# A nanobody against a DUF7572 domain-containing protein

The target is a DUF7572 domain-containing protein from unclassified Caudoviricetes.

Target sequence: MTIDIAPQARTKIATLVKRDLDGFRGEAHLYHVTDGVHEGYVVVSGVVAFDTGPETYIFPADEHGNVVSWGELAGSFKGDIDHERALRDAGFTISLGELRAA

Starting nanobody, numbered sequentially along the chain: QVQLQESGGGLVQAGSSLRLACAATGSISYLARIGWYRQAPGKQRGMVAIISSSGNTKYADSVKGRFTISRDNAKNTVYLQMNSLKPEDTATYYCHALSFESLLGSGDDPDYWGQGTQVTVSS

A model of the two together, with the target as the first chain:
């Protein structure tokens, strides 16, 4: 069980690794994610779907941006393309990481 | 890779109900959309109802309030409950699926279609 109000126990951090991944139709970005104990990667993908308009999805990924399971994760939502909102809705704090601003 | 099998069609009188089922190979949680289209003779195939992986639904105006789409992830099956059927609902009903990989990836992965099940509603 995770106690999310205990600061030293579980702070979930997402750090941008790479923008605009190849192999996706929409705007897909790779994030490193950690809760201080476990770590991994997610792809956050925004697309304008033909039937419902803009949507944002989170999927588990490897360090190269390949989706490892096409089962969407918590934080995915409909109605907009907003990568950081999806991560915040999944409970992450967003860090700038090592990428330089364009 | 996804195969879809429809069942539940038939001949019924106006006002009756039917429930269509679409069983999928593989997990339906990997499908961004799964739903039902229908085609009557001389018409183009049109959307009837769609359910997304998160349970969001969309219906054609002509069926709102009468049809309900639902999903059972444990059985890898999507259902269309059709109430208050009318002769104009007569059509071949096709299950259709779009995976997240097809929606979001840049490859040429196709949509998936079932073979169709006939629904005929008599006066």
């Amino acid at each position: 069980m995770t106690i999310d109000i205990a600061p030293q126990a579980r702070t979930k951090i997402a750090t941008l690794v790479k923008r605009d991944l190849d192999g996706f139709r929409g705007e897909a970005h790779l994030y490193h994610v950690t809760d201080g104990v476990h770590e991994g990667y997610v792809v956050v993908s925004g697309v304008v779907a033909f039937d419902t308009g803009p949507e944002t999805y989170i999927f588990p990924a490897d360090e190269h941006g390949n989706v490892v399971s096409w089962g969407e994760l918590a934080g995915s939502f409909k109605g907009d393309i907003d990568h950081e909102r999806a991560l915040r809705d999944a409970g992450f704090t967003i860090s700038l990481g090592e990428l330089r601003a364009a | 890779q996804v195969q879809l099998q429809e069942s539940g069609g038939g001949l019924v009188q106006a006002g009756s109900s039917l429930r269509l089922a679409c069983a999928a190979t593989g997990s339906i949680s990997y499908l961004a959309r799964i739903g039902w289209y229908r085609q009557a003779p001389g018409k183009q195939r049109g959307m009837v109802a769609i359910i997304s992986s998160s349970g969001n639904t969309k219906y054609a105006d002509s069926v709102k309030g009468r049809f309900t789409i639902s999903r059972d992830n444990a059985k890898n099956t999507v259902y269309l409950q059709m109430n208050s059927l009318k002769p104009e609902d007569t059509a071949t009903y096709y299950c259709h699926a779009l995976s997240f990989e097809s929606l979001l990836g840049s490859g040429d992965d196709p949509d998936y279609w079932g073979q169709g099940t006939q629904v005929t509603v008599s006066s």

Every structure and binding outcome here is computed, not measured.

## CDR3 and the CDR1 arginine

The sequence containing G to D at binder position 105 is predicted to bind about as tightly as the starting design. The glycine's backbone hydrogen-bonds to target R25, but the mutant has no reliable pose for comparison. The start remains the working design.

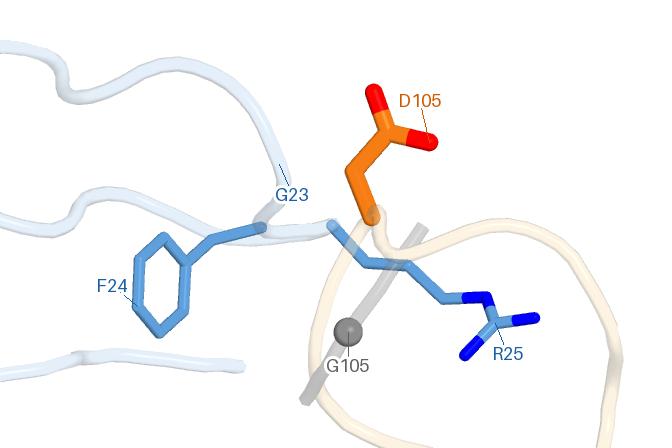
G to D at position 105, overlaid on the earlier pose near target G23, F24 and R25, with the old side chain gray, the new one orange and target residues blue. In every panel, a dashed line is a polar contact in that particular model; a bond that most other predictions lack is treated as absent in the text.

With R to H at position 33, predicted affinity worsens. This CDR1 arginine forms salt bridges with target D51 and E55 and hydrogen bonds with T52 and Y57. The mutant's placement is uncertain, but a shorter, mostly neutral histidine probably cannot serve both acids.

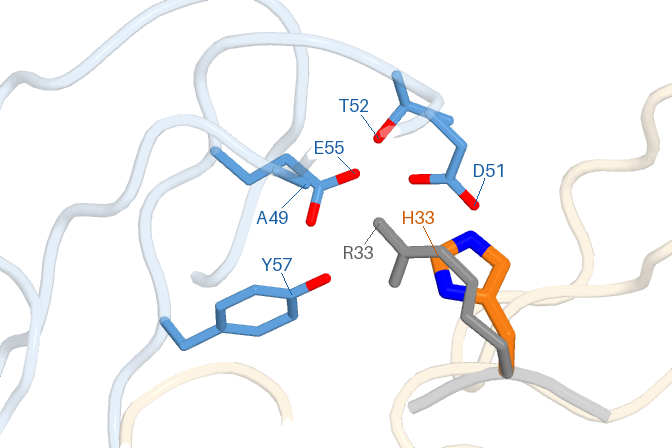
R to H at position 33, overlaid on the earlier pose near target D51, T52, E55 and Y57.

The binder bearing G to L at position 105 far outperforms the working design in prediction. Leucine keeps the backbone bond to target R25 and adds contact with F24 and W70, probably covering aromatic surface that glycine leaves bare. Binder E101 also gains a hydrogen bond to target W70, and binder L103 reaches target V47. This becomes the working design.

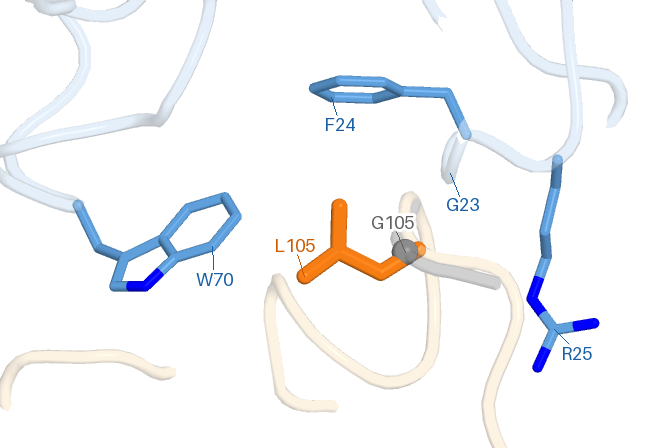
G to L at position 105, with target F24, R25 and W70.

The binder with F to L at position 100 is expected to match the working design. This CDR3 residue still meets target Y57 and F59 but lets go of W70 and E72. Binder L104 picks up the W70 contact, perhaps compensating, while binder E101 loses its bond there. F100 stays.

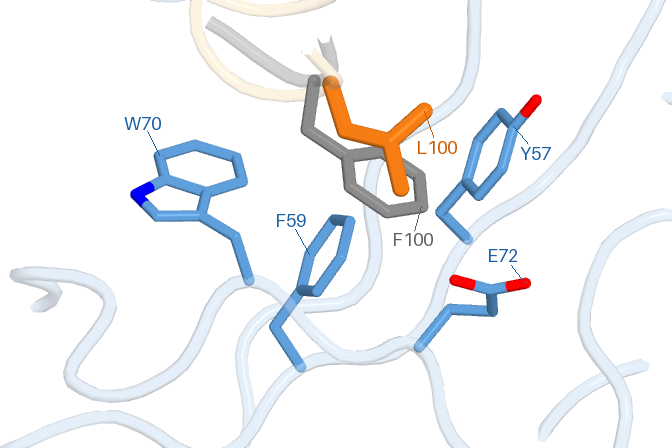
F to L at position 100, with target Y57, F59, W70 and E72.

The sequence containing R to A at position 33 is predicted to bind far more loosely. No dependable pose emerges. Alanine has neither the charge nor the reach for salt bridges to target D51 and E55, which likely explains the loss.

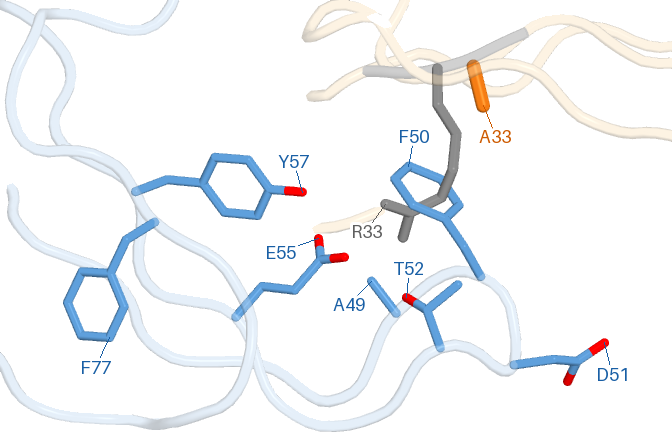
R to A at position 33, with target D51, E55, Y57 and F77.

## The CDR2 edge and the nonpolar residues of CDR3

With S to A at position 54, computed affinity improves, and the mutant becomes the working design. The CDR2 serine hydrogen-bonds to target E72, whereas alanine only grazes it. That bond may not repay the cost of removing water from both partners. Elsewhere, binder Y30 gains contact with target G71 and binder R33 with target D51, though binder Y37 loses a bond to that aspartate.

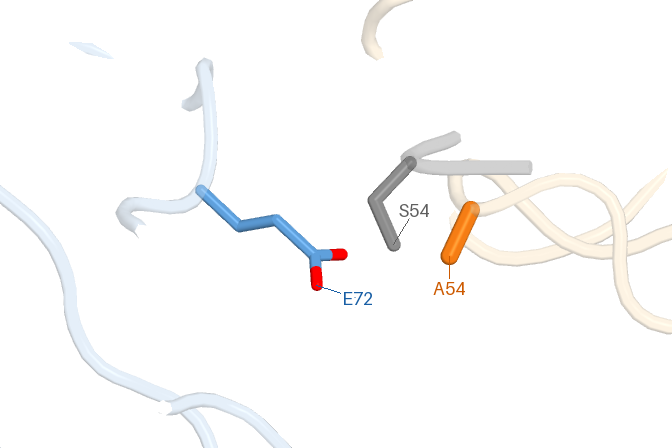
S to A at position 54, with target E72.

The binder bearing L to V at position 105 underperforms the working design in the model. Valine still touches target F24 and W70, but binder E101 and S106 lose hydrogen bonds to target W70 and G23, respectively. The shorter, beta-branched side chain may seat the loop less well.

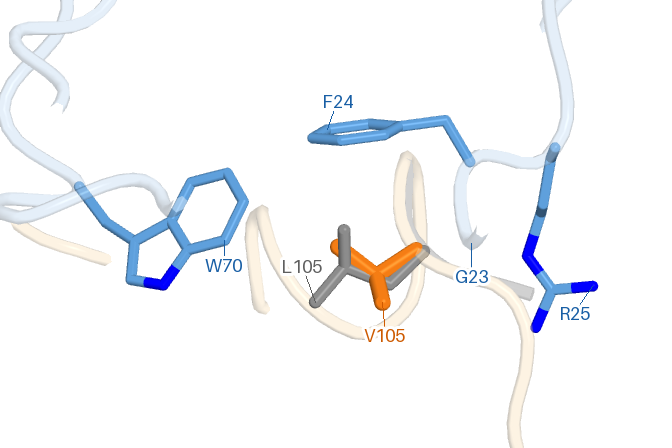
L to V at position 105, with target G23, F24, R25 and W70.

The binder with L to S at position 103 is predicted to fall far behind. Leucine rests against V47 and Y57 on the target's strands. The mutant cannot be placed with confidence, but a small polar serine would presumably leave that hydrophobic surface uncovered.

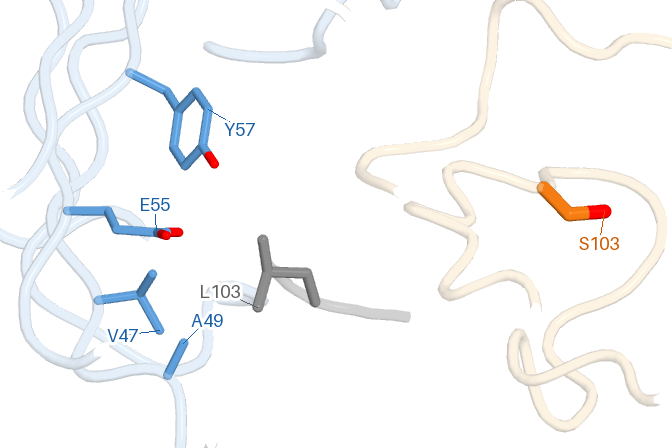
L to S at position 103, overlaid on the earlier pose near target V47, A49 and Y57.

The sequence containing F to V at position 100 is expected to bind more loosely. Valine keeps target F59 and W70 but misses Y57, suggesting it is too small to span the aromatic cluster. Contacts also rearrange around target D51, where binder Y37 gains a hydrogen bond and binder K58 loses one.

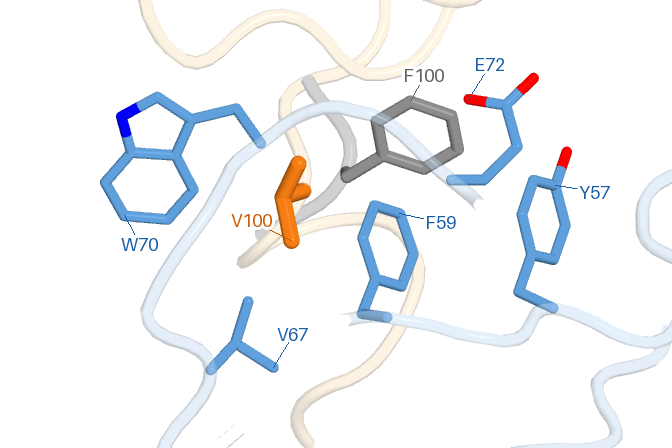
F to V at position 100, with target Y57, F59 and W70.

## Around the acidic patch and the aromatic cluster

With S to Q at position 52, predicted affinity improves, and the substitution joins the working design. The CDR2 serine only brushes target K78. Glutamine lies against that lysine and hydrogen-bonds to target E55, so its longer reach and polar amide appear to suit this charged surface.

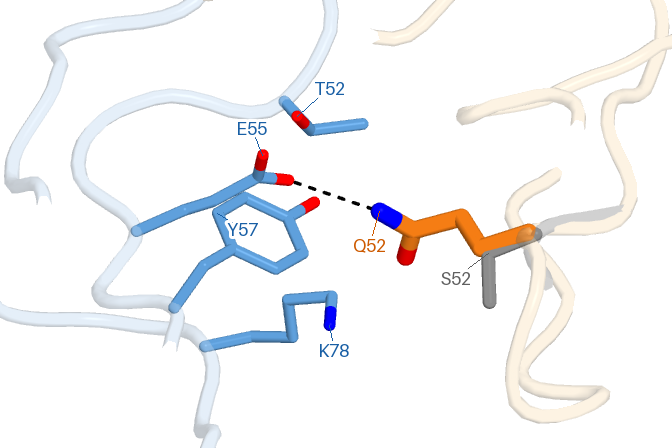
S to Q at position 52, with target E55 and K78.

The binder bearing R to P at position 33 performs far below the working design in prediction, and its pose is unresolved. Proline cannot replace the salt bridges to target D51 and E55 or the hydrogen bond to T52, and it may also distort the backbone.

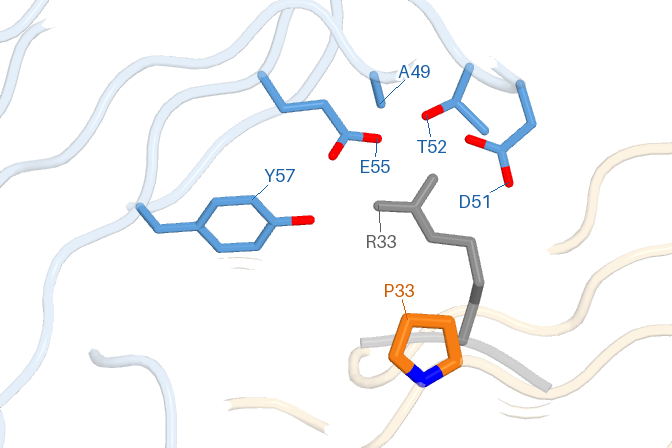
R to P at position 33, overlaid on the earlier pose near target D51, T52 and E55.

The binder with L to V at position 98 is computed to underperform the working design. Neither residue touches the target consistently, yet binder E101 loses its hydrogen bond to target W70. The effect is probably indirect, with leucine supporting the shape of CDR3.

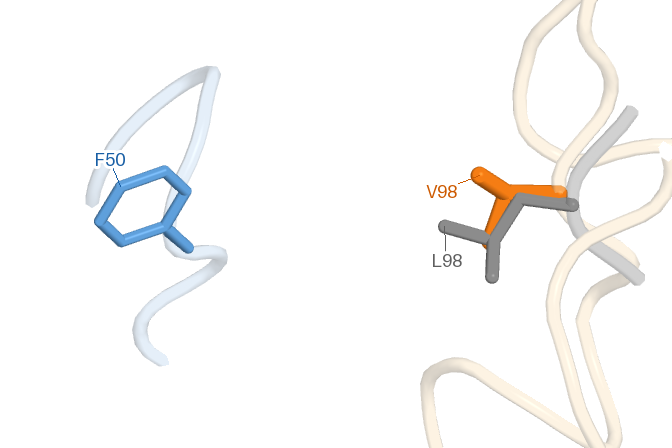
L to V at position 98, with target F50.

The sequence containing A to T at position 54 is predicted to bind more loosely. Threonine makes only glancing contact with target E72 and K78, which explains little. Since alanine also beats serine, a small side chain without a hydroxyl seems to fit best here.

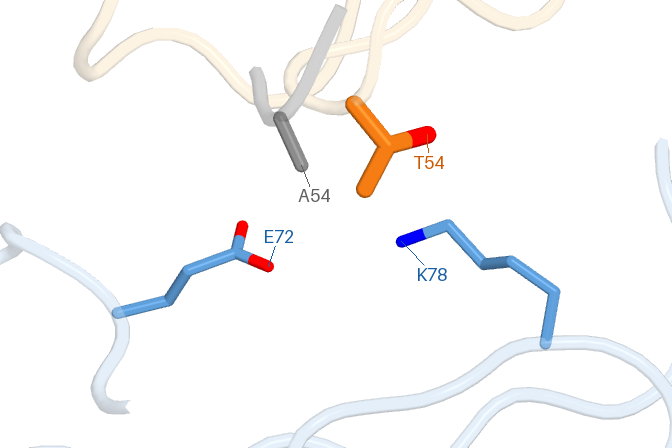
A to T at position 54, with target E72 and K78.

With F to L at position 100, now on a design carrying A54 and Q52, modelled affinity worsens. Leucine again keeps target Y57 and F59 and gives up W70, while binder E101 again loses its bond to that tryptophan. The contacts do not show why the cost appears only now, but a neutral result need not transfer between backgrounds.

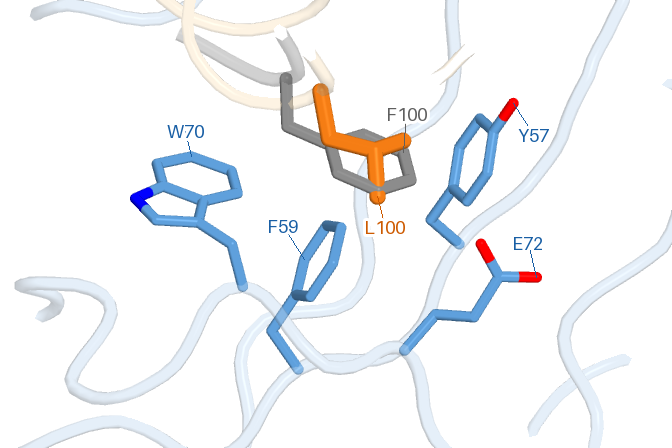
F to L at position 100, with target Y57, F59 and W70.

## The loops around target G23 and W70

The binder bearing both Y to S at position 30 and S to D at position 106 is predicted to outperform the working design, and replaces it. In CDR1, S30 meets target W70, where the tyrosine met G71. In CDR3, D106 keeps the backbone-to-backbone bond with target G23 and rests against it, but lacks serine's additional hydrogen bond. Binder I50 also gains contact with target D51. Neither substitution is tested alone, so the credit cannot be divided.

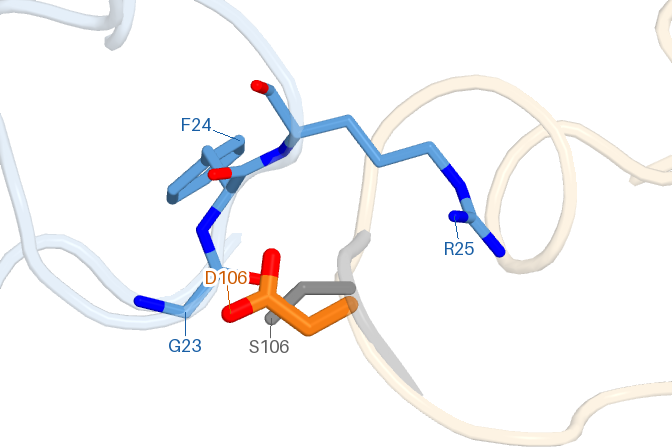
S to D at position 106, with target G23, F24 and R25.

The binder with F to I at position 100 is expected to bind far less well. Isoleucine touches the same target residues, Y57, F59 and W70, although binder S30 and I50 lose their contacts with target W70 and D51. Taken with leucine and valine, this suggests that a flat ring fits the cluster best and that beta-branching is poorly tolerated.

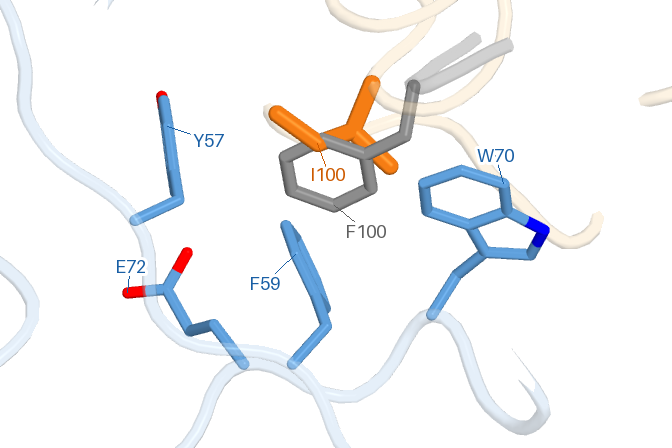
F to I at position 100, with target Y57, F59 and W70.

The sequence containing G to N at position 107 is predicted to bind with about the same strength. Both residues hydrogen-bond to target R25 through their backbone, so the new side chain appears to add little. G107 stays.

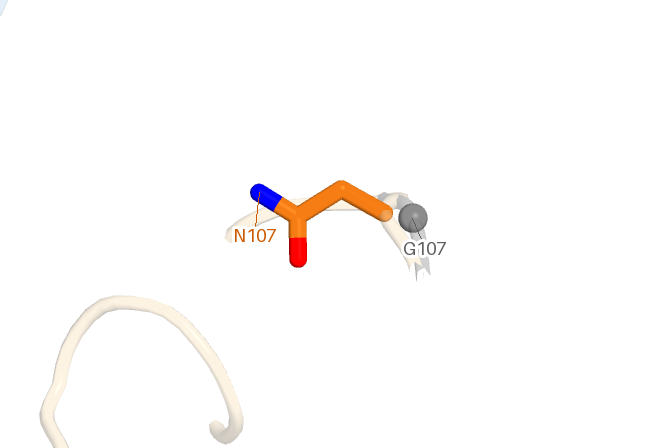
G to N at position 107, with no target residue close enough to be drawn.

With D to P at position 106, predicted affinity worsens. Proline sits against target G23 and F24, but the backbone-to-backbone bond with G23 disappears. Proline has no amide hydrogen to donate, which is a likely cause.

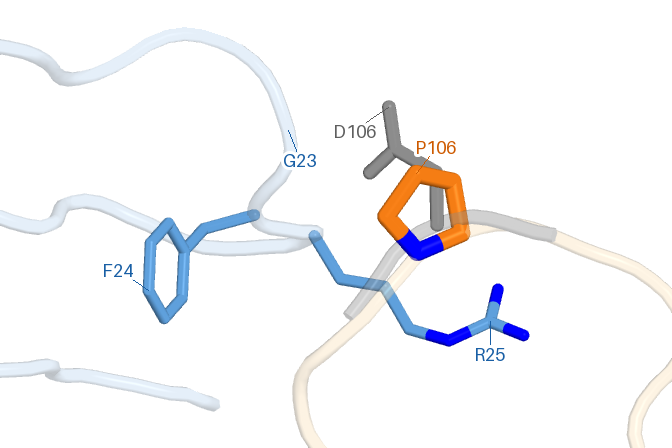
D to P at position 106, with target G23, F24 and R25.

## What the target wants from a binder

The best design overall carries S30, Q52, A54, L105 and D106. It is predicted to bind far better than the start, with a confidently modelled interface.

Final sequence: QVQLQESGGGLVQAGSSLRLACAATGSISSLARIGWYRQAPGKQRGMVAIIQSAGNTKYADSVKGRFTISRDNAKNTVYLQMNSLKPEDTATYYCHALSFESLLLDGDDPDYWGQGTQVTVSS

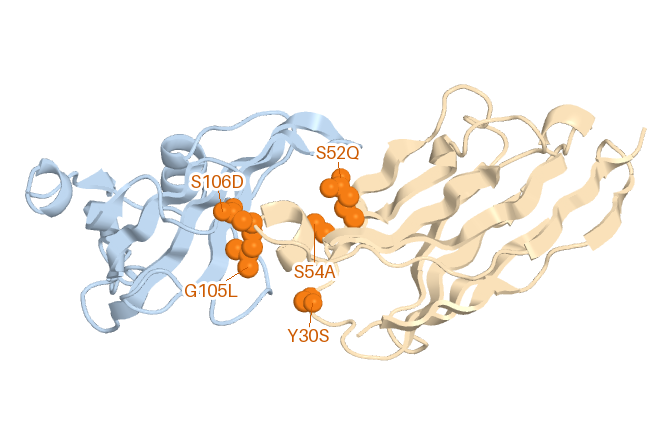
The final complex, with the target pale blue, the binder pale orange and side chains that differ from the start as orange spheres.

The predictions favor a hydrophobic CDR3. Binder position 100 prefers phenylalanine against target Y57, F59 and W70. Leucines at 103 and 104 cover target V47 and Y57, though 104 is never varied, and leucine at 105 covers target F24 and W70. The same loop uses its backbone, at 102 and from 104 to 107, to hydrogen-bond with target R25 and G23, apparently supported by binder L98.

At the acidic patch, the models favor arginine at binder position 33, bridging target D51 and E55, with glutamine at 52 adding a bond to that glutamate. Position 54 does best with alanine, while S30 and D106 are supported only as a pair.

The predictions argue against replacing binder R33, putting a small polar residue at 103, placing proline at 106, or using beta-branched side chains at 54, 98, 100 or 105.